The target is the gliding motility lipoprotein GldH from Sunxiuqinia, or possibly one domain of it.

Target sequence: MRNLIHIFVSLLLLVGCDTNRAYEDYKTIDPSGWNKDSVAQFDVNVPEIGQPYNIYINVRNKGNYPNSNLWLFMEIQEPEGKLLTDTIEYILAEKSGKWRGSGIGDLFDNQFIYRKNVVFEKDGTYQFRIQQGMRTETLKGIHDIGLRIEKLNN

Starting nanobody, numbered sequentially along the chain: QVQLVESGGGSVQAGGSLRLSCAASGVTSSIYMMGWFRQAPGKQREFVAAIRSSSGTTYYADSVKGRFTITRDNAKNTMYLQMDSLKPEDTAVYYCNALVDQGSWNYDLYWGQGTQVTVSS

Folding the sequences together gives this model.
Amino acid sequence: MRNLIHIFVSLLLLVGCDTNRAYEDYKTIDPSGWNKDSVAQFDVNVPEIGQPYNIYINVRNKGNYPNSNLWLFMEIQEPEGKLLTDTIEYILAEKSGKWRGSGIGDLFDNQFIYRKNVVFEKDGTYQFRIQQGMRTETLKGIHDIGLRIEKLNN
Amino acid sequence: QVQLVESGGGSVQAGGSLRLSCAASGVTSSIYMMGWFRQAPGKQREFVAAIRSSSGTTYYADSVKGRFTITRDNAKNTMYLQMDSLKPEDTAVYYCNALVDQGSWNYDLYWGQGTQVTVSS
């Protein structure tokens, strides 16, 4: 019985190789809340110039998140280049109040498209900076914010 | 609807040359960038070269620098890849692509159907 459980758990850990991932990282938000001036920064070294990528924002919310939506401020600093700024809204709950994210317990995982078919043209490190854009000093109920960059293999 | 049509593929001996063409039609917005990719049997598709439509700035994979030259004829919406000093490892299906600007750092991506290049030793 015990050995069968260890084999089953080991087999589960081997599932889910991600062949198209070029970058993925997560920042855990302070349990007391996400302050409006707190920046989640992701430093991305581009692996291949000229290759198109999709960029995703990952959000893990708790069941006590007080809103159905999440506004984010984005800044993208190119190496020795432009600063790009953006303001985005994502929907975390259906009109019924049901969380759209998937997960176990009180954590709900969401993966949102940010940009499709982006080509990085400069060598070096791109800095992605994400701040909460809700009209509150400290936002409760966001557990993690993440960035995923995925190669397109068509 | 945007269509990309490659031509110019074929068989050549090592050290030889080929010129690929990619003609774009049905474009209603600005083409931002056009590029060439290749896929050898059992390998992932890899970047070869790209050209930015407005500036003419070119980008090359390290494996082809100095041997391949990408150019574009804006009047014909046609991109070319001049491939010189060909090696057996250049054998692949070559695909062109185009990024069409949709604003706000979003692009629609279109691919051609591919053209075979075979380099014999």
């Amino acid at each position: 019985m015990r050995n069968l459980i260890h084999i089953f758990v080991s087999l589960l850990l081997l599932v889910g190789c991600d062949t198209n991932r070029a970058y993925e990282d997560y920042k855990t938000i302070d349990p007391s809340g996400w302050n409006k001036d707190s920046v989640a920064q992701f430093d991305v070294n581009v692996p291949e110039i000229g290759q198109p990528y999709n960029i995703y924002i990952n959000v893990r919310n708790k069941g006590n998140y007080p809103n159905s939506n999440l506004w984010l401020f984005m800044e993208i600093q190119e190496p020795e280049g432009k600063l790009l700024t953006d303001t985005i809204e994502y929907i975390l709950a259906e009109k019924s109040g049901k969380w759209r994210g998937s997960g176990i317990g009180d954590l709900f995982d969401n993966q949102f498209i940010y940009r499709k078919n982006v080509v990085f043209e400069k060598d070096g490190t791109y800095q992605f900076r994400i701040q909460q854009g809700m009209r509150t000093e400290t936002l409760k109920g966001i557990h993690d914010i993440g960035l995923r960059i995925e190669k397109l293999n068509n | 609807q945007v269509q990309l049509v490659e031509s110019g593929g074929g068989s050549v001996q090592a050290g030889g040359s080929l010129r690929l063409s990619c003609a774009a039609s049905g474009v209603t917005s600005s083409i931002y960038m056009m590029g060439w990719f290749r896929q050898a049997p059992g390998k992932q598709r890899e970047f070869v070269a790209a050209i930015r439509s407005s500036s003419g700035t070119t980008y090359y994979a390290d494996s082809v620098k100095g041997r391949f030259t990408i150019t574009r004829d804006n009047a014909k919406n046609t991109m070319y890849l001049q491939m010189d000093s060909l090696k057996p490892e250049d054998t692949a299906v070559y695909y062109c692509n185009a990024l069409v600007d949709q604003g706000s750092w979003n692009y629609d991506l279109y691919w051609g159907q591919g053209t075979q290049v075979t380099v014999s030793s």

Every structure and every effect on binding described here is a computed prediction, with nothing measured in the lab.

## Mutant 1: Ser104Tyr

Problem: The starting nanobody has no reliable pose on GldH, so Ser104 in its CDR3 has no defined partners. What does Ser104Tyr do?

Solution: Predicted affinity increases sharply, and this mutant becomes the parent sequence. The tyrosine hydrogen-bonds to target Glu78 and rests against Leu84. Its long aromatic side chain probably supplies a foothold beyond serine's reach.

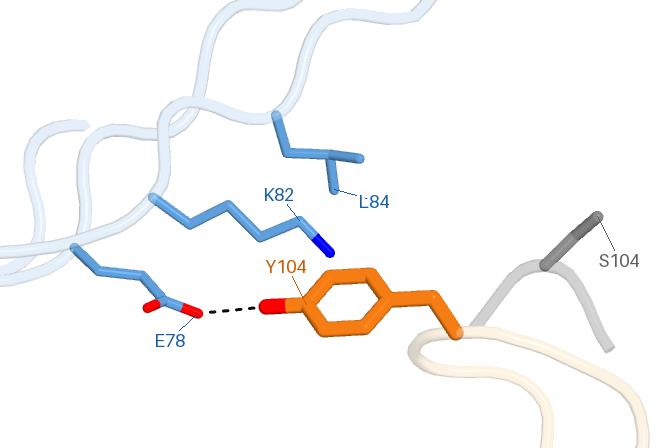
Ser104Tyr with the old binder laid onto the new pose: old side chain gray, new one orange, and target Glu78, Lys82 and Leu84 blue. Each close-up shows one of several predicted models, with close polar atoms joined by dashes; the text follows the consensus of the predictions, so the two can differ.

## Mutant 2: Tyr59Phe

Problem: Tyr59 in CDR2 lies against target Ile49, Gly50 and Glu121, and hydrogen-bonds to that glutamate. What happens when Tyr59Phe removes its hydroxyl?

Solution: Predicted affinity increases, and the mutation is kept. Phenylalanine retains all three neighbors without the hydrogen bond, while binder Tyr32 gains packing against target Val119 and Glu121. The ring seems to be the useful part here.

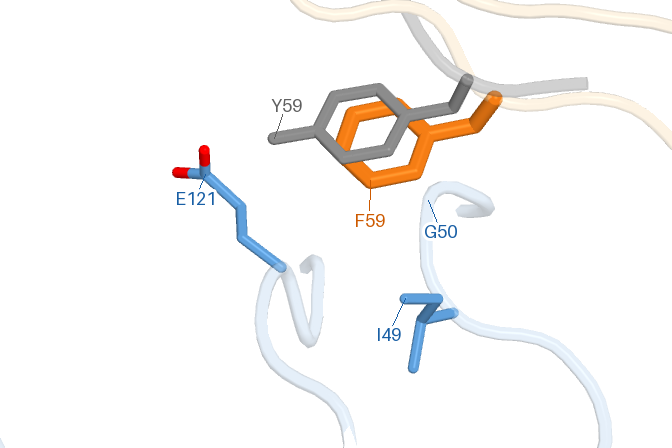
Tyr59Phe with target Ile49, Gly50 and Glu121.

## Mutant 3: Tyr32Trp

Problem: Tyr32 in CDR1 touches target Val119 and Glu121, hydrogen-bonding to the latter. How does the larger ring of Tyr32Trp fare?

Solution: Predicted affinity decreases, so the parent sequence stands. Tryptophan touches both residues but loses the hydrogen bond, suggesting that this tyrosine's hydroxyl contributes.

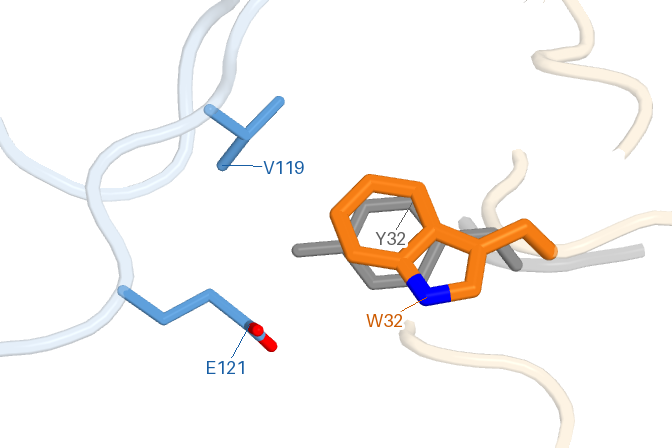
Tyr32Trp with target Val119 and Glu121.

## Mutant 4: Tyr32Asp

Problem: What if Tyr32Asp puts a short acid where that tyrosine meets target Val119 and Glu121?

Solution: There is a large decrease in predicted affinity, and the nanobody can no longer be placed reliably. Aspartate gives up the ring and probably repels target Glu121.

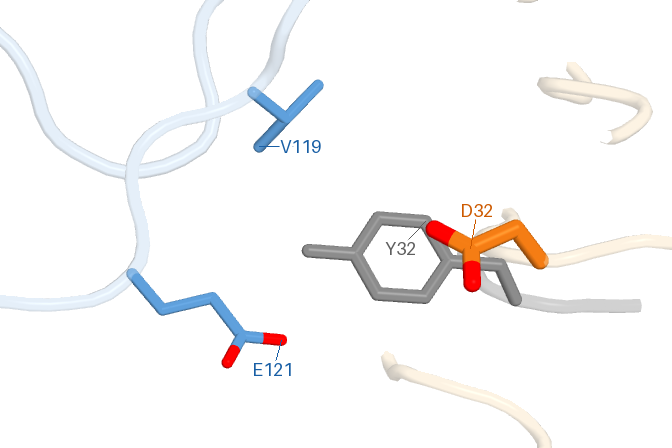
Tyr32Asp beside target Val119 and Glu121.

## Mutant 5: Tyr104Ala and Trp105Phe

Problem: In CDR3, Tyr104 contacts target Glu78 and Leu84, while Trp105 nestles among target Ile55, Ile76, Val118, Phe120, Tyr126 and Phe128. Both make backbone hydrogen bonds to target Arg115. What comes of pairing Tyr104Ala with Trp105Phe?

Solution: Predicted affinity decreases steeply, leaving no dependable pose. Shrinking both side chains likely removes hydrophobic contact, though this pair cannot show how much each mutation costs.

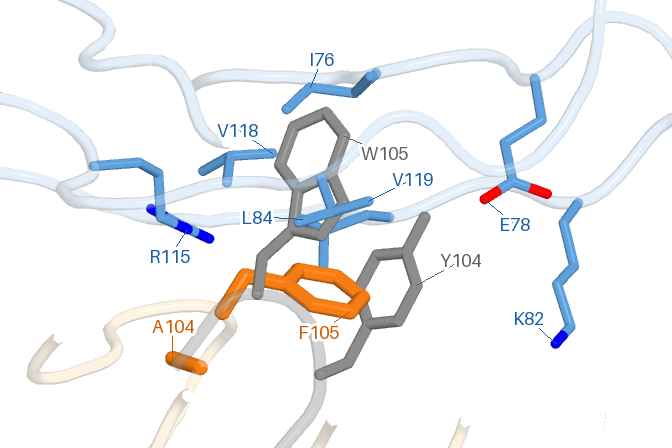
Tyr104Ala and Trp105Phe with target Ile76, Glu78, Leu84, Arg115 and Val118.

## Mutant 6: Trp105Leu

Problem: Binder Trp105 occupies the target's hydrophobic cluster around Ile55, Ile76 and Val118. What does Trp105Leu do alone?

Solution: The mutation greatly decreases predicted affinity, and the binding pose becomes uncertain. Leucine is hydrophobic too, but is probably too small to span the surface that tryptophan's two rings cover.

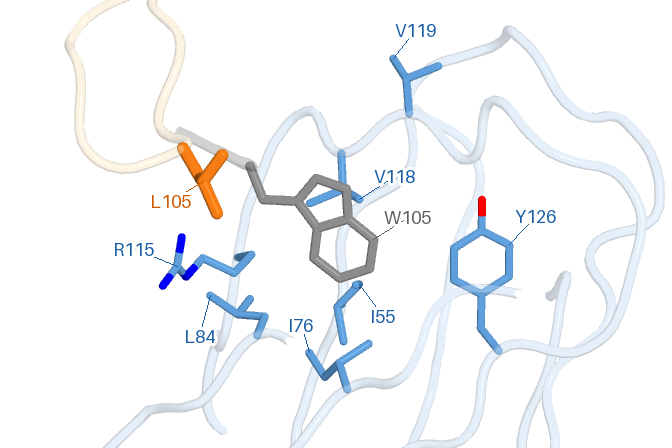
Trp105Leu laid onto the earlier pose, with target Ile55, Ile76, Val118 and Tyr126.

## Mutant 7: Tyr104Leu

Problem: Binder Tyr104 leans on target Leu84 and hydrogen-bonds to Glu78, with a backbone bond to Arg115. How does Tyr104Leu compare?

Solution: Predicted affinity decreases by a wide margin. Leucine only grazes target Arg115, and binder Trp105 loses its backbone bond to that residue. Binder Tyr32 also stops packing against target Glu121. Tyrosine's reach and polar tip may help seat the whole loop.

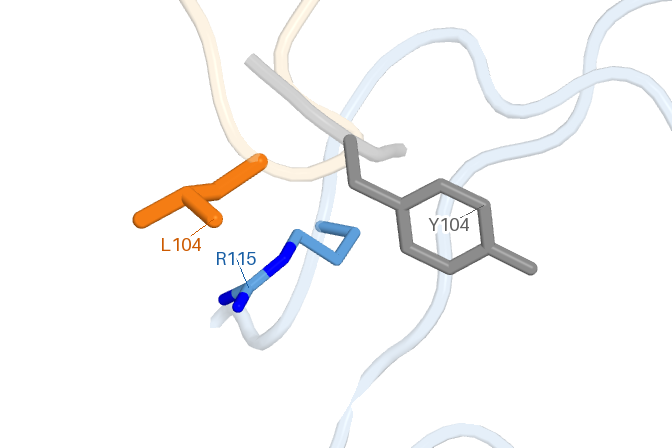
Tyr104Leu with target Arg115, the old binder laid onto the new pose.

## Mutant 8: Leu109Tyr

Problem: Further along CDR3, Leu109 sits against target Asn117. What is the effect of Leu109Tyr?

Solution: A large decrease in predicted affinity follows. No convincing pose remains to explain it, though the longer, rigid ring may not fit where leucine does.

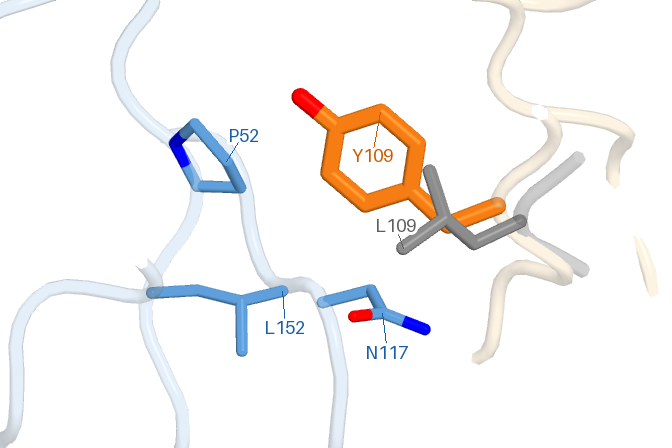
Leu109Tyr with target Pro52, Asn117 and Leu152.

## Mutant 9: Trp105Asn

Problem: What happens when Trp105Asn puts a small amide in place of the CDR3 tryptophan in the target's hydrophobic cluster?

Solution: Predicted affinity decreases strongly. Asparagine touches only target Arg115, abandoning the cluster, and binder Tyr32 loses its packing against target Glu121. Together with the leucine result, this suggests that the site needs both bulk and nonpolar surface.

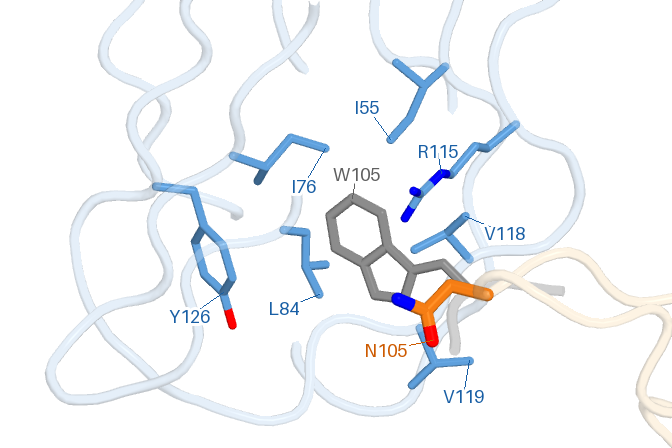
Trp105Asn with target Ile55, Ile76, Arg115, Val118 and Tyr126.

## Mutant 10: Tyr32Ala

Problem: Tyr32Ala trims the CDR1 side chain that contacts target Val119 and Glu121 to a methyl group. How does the complex respond?

Solution: Predicted affinity decreases sharply, with no trustworthy pose. Alanine is uncharged, so losing the ring and hydroxyl appears sufficient to unsettle the interface, even without aspartate's possible repulsion.

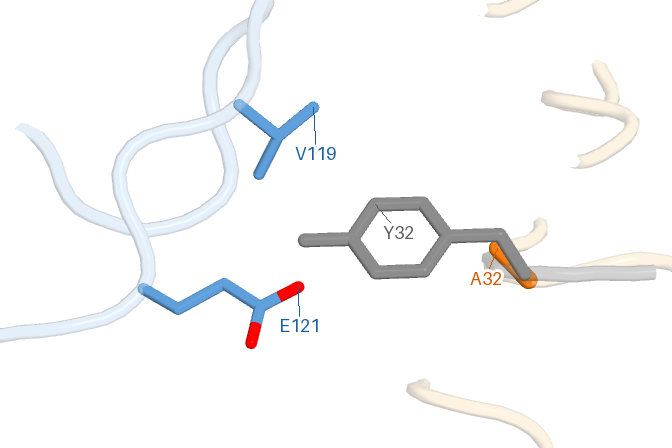
Tyr32Ala near target Val119 and Glu121.

## Mutant 11: Tyr32Arg

Problem: Binder Tyr32 rests on target Val119 and the negatively charged Glu121. What does a positive charge do there, through Tyr32Arg?

Solution: The result is a large decrease in predicted affinity. Arginine forms a salt bridge with target Glu121 but misses Val119. Binder Phe59 also loses contact with that glutamate, although binder Tyr107 picks up target Val118. Charge pairing apparently cannot replace tyrosine's fit.

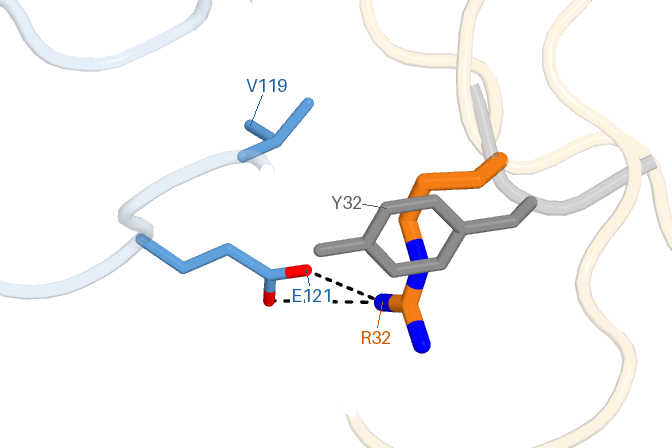
Tyr32Arg with target Val119 and Glu121.

## Mutant 12: Arg52Asn and Ser53Thr

Problem: In CDR2, Arg52 lies against target Glu121 and forms a salt bridge with it, while Ser53 has no consistent target contact. What do Arg52Asn and Ser53Thr do together?

Solution: Predicted affinity increases, and both mutations join the parent sequence. Asn52 hydrogen-bonds to target Glu121, and Thr53 still has no regular partner. Binder Asp62 also no longer sits close to the like-charged target Glu48. A compact hydrogen-bond donor and less repulsion may both help, but neither mutation can be credited alone.

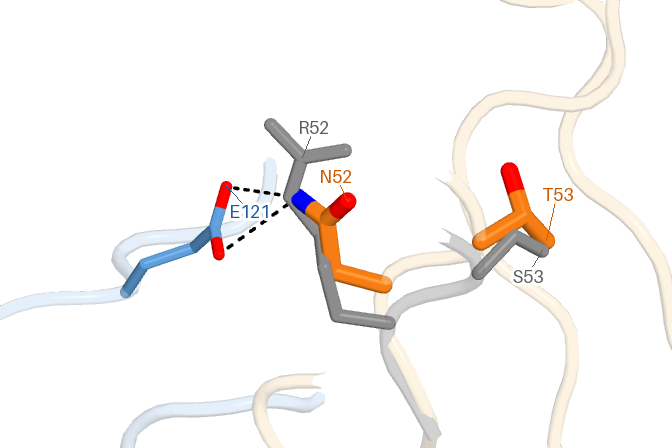
Arg52Asn and Ser53Thr with target Glu121.

## Mutant 13: Tyr107Glu and Asp108Ile

Problem: CDR3's Tyr107 presses against target Asn117 and makes a backbone hydrogen bond to it, while binder Asp108 only brushes it. How do Tyr107Glu and Asp108Ile fare as a pair?

Solution: They greatly decrease predicted affinity, and the nanobody has no clear placement. Lost aromatic packing or an altered loop shape could be responsible, and the two mutations' effects cannot be separated.

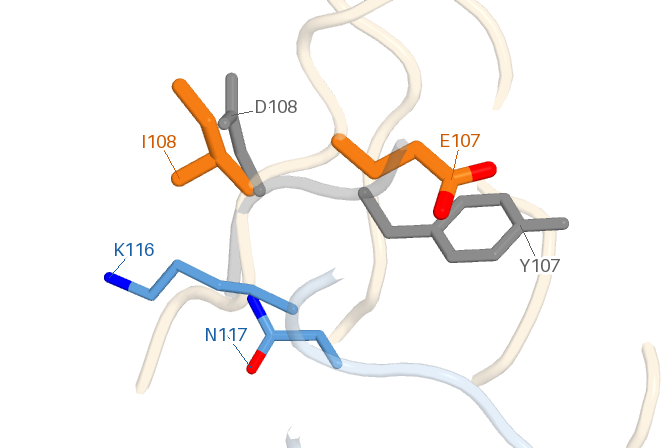
Tyr107Glu and Asp108Ile laid onto the earlier pose, with target Lys116 and Asn117.

## Mutant 14: Asn52Tyr

Problem: Binder Asn52 hydrogen-bonds to target Glu121. What happens with Asn52Tyr, which brings an aromatic hydrogen-bond donor?

Solution: Predicted affinity decreases steeply, and no reliable pose emerges. Since the long but flexible arginine can be accommodated here, the trouble may be tyrosine's rigid bulk.

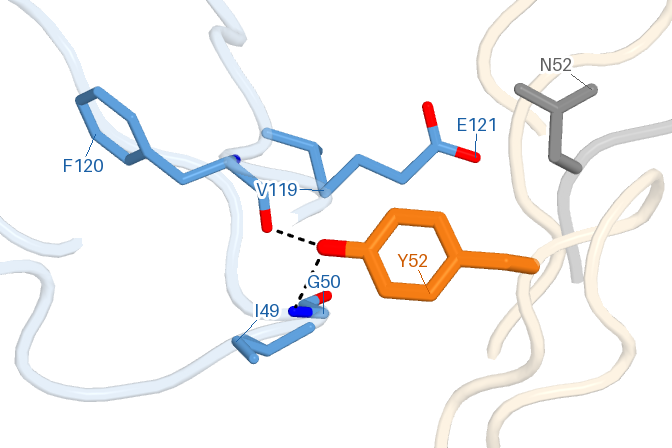
Asn52Tyr with target Ile49, Gly50, Val119, Phe120 and Glu121.

## Mutant 15: Phe59Met

Problem: Binder Phe59 covers target Ile49, Gly50 and Glu121. What follows when Phe59Met swaps its ring for a flexible chain?

Solution: Predicted affinity decreases. Methionine keeps target Ile49 and Glu121 but loses Gly50. Binder Tyr32 stops packing against target Val119 and Glu121, and framework Phe37 leaves target Pro52. New contacts from binder Met33, Asn52 and Asn106 apparently do not compensate. A flat ring probably sits better over glycine's accessible backbone.

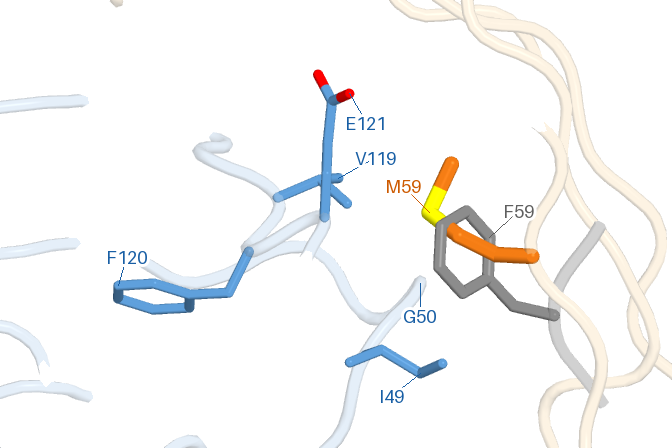
Phe59Met with target Ile49, Gly50, Val119, Phe120 and Glu121.

## What GldH wants from a binder

The best design is mutant 12, which carries Arg52Asn, Ser53Thr, Tyr59Phe and Ser104Tyr. It has a confidently modelled interface and far higher predicted affinity than the starting nanobody.

Final sequence: QVQLVESGGGSVQAGGSLRLSCAASGVTSSIYMMGWFRQAPGKQREFVAAINTSSGTTFYADSVKGRFTITRDNAKNTMYLQMDSLKPEDTAVYYCNALVDQGYWNYDLYWGQGTQVTVSS

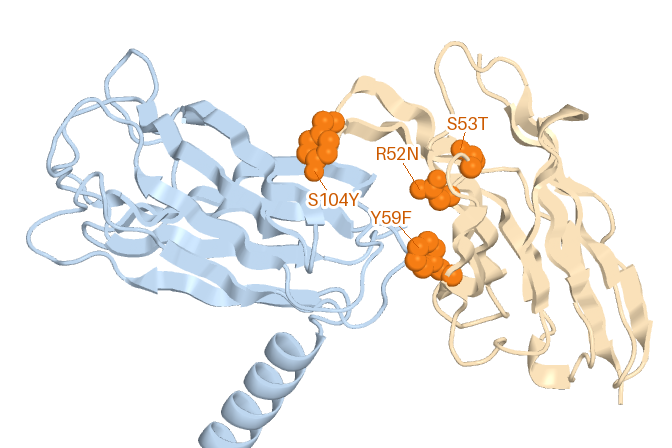
The final complex, with the target pale blue, the binder pale orange and side chains that differ from the start as orange spheres.

The predictions favor a CDR3 anchored by two aromatics. Tryptophan at 105 reaches the target's hydrophobic cluster of Ile55, Ile76, Val118, Phe120 and Phe128. Tyrosine at 104 lies against target Leu84, although its earlier hydrogen bond to Glu78 is absent from the final model. Binder Tyr107 and Leu109 support this pair at target Asn117, and backbone hydrogen bonds tie the loop to the target strand at Arg115 and Asn117.

Around target Glu121, the predictions favor neutral binder side chains: tyrosine at 32 for both packing and a hydrogen bond, phenylalanine at 59 for a flat nonpolar face, and a compact asparagine at 52, tested alongside threonine at 53.

They argue against smaller replacements for binder Tyr104 or Trp105, tyrosine at 52 or 109, methionine at 59, and the Tyr107Glu and Asp108Ile pair. They also disfavor every tested replacement for Tyr32, even the arginine that gains a salt bridge.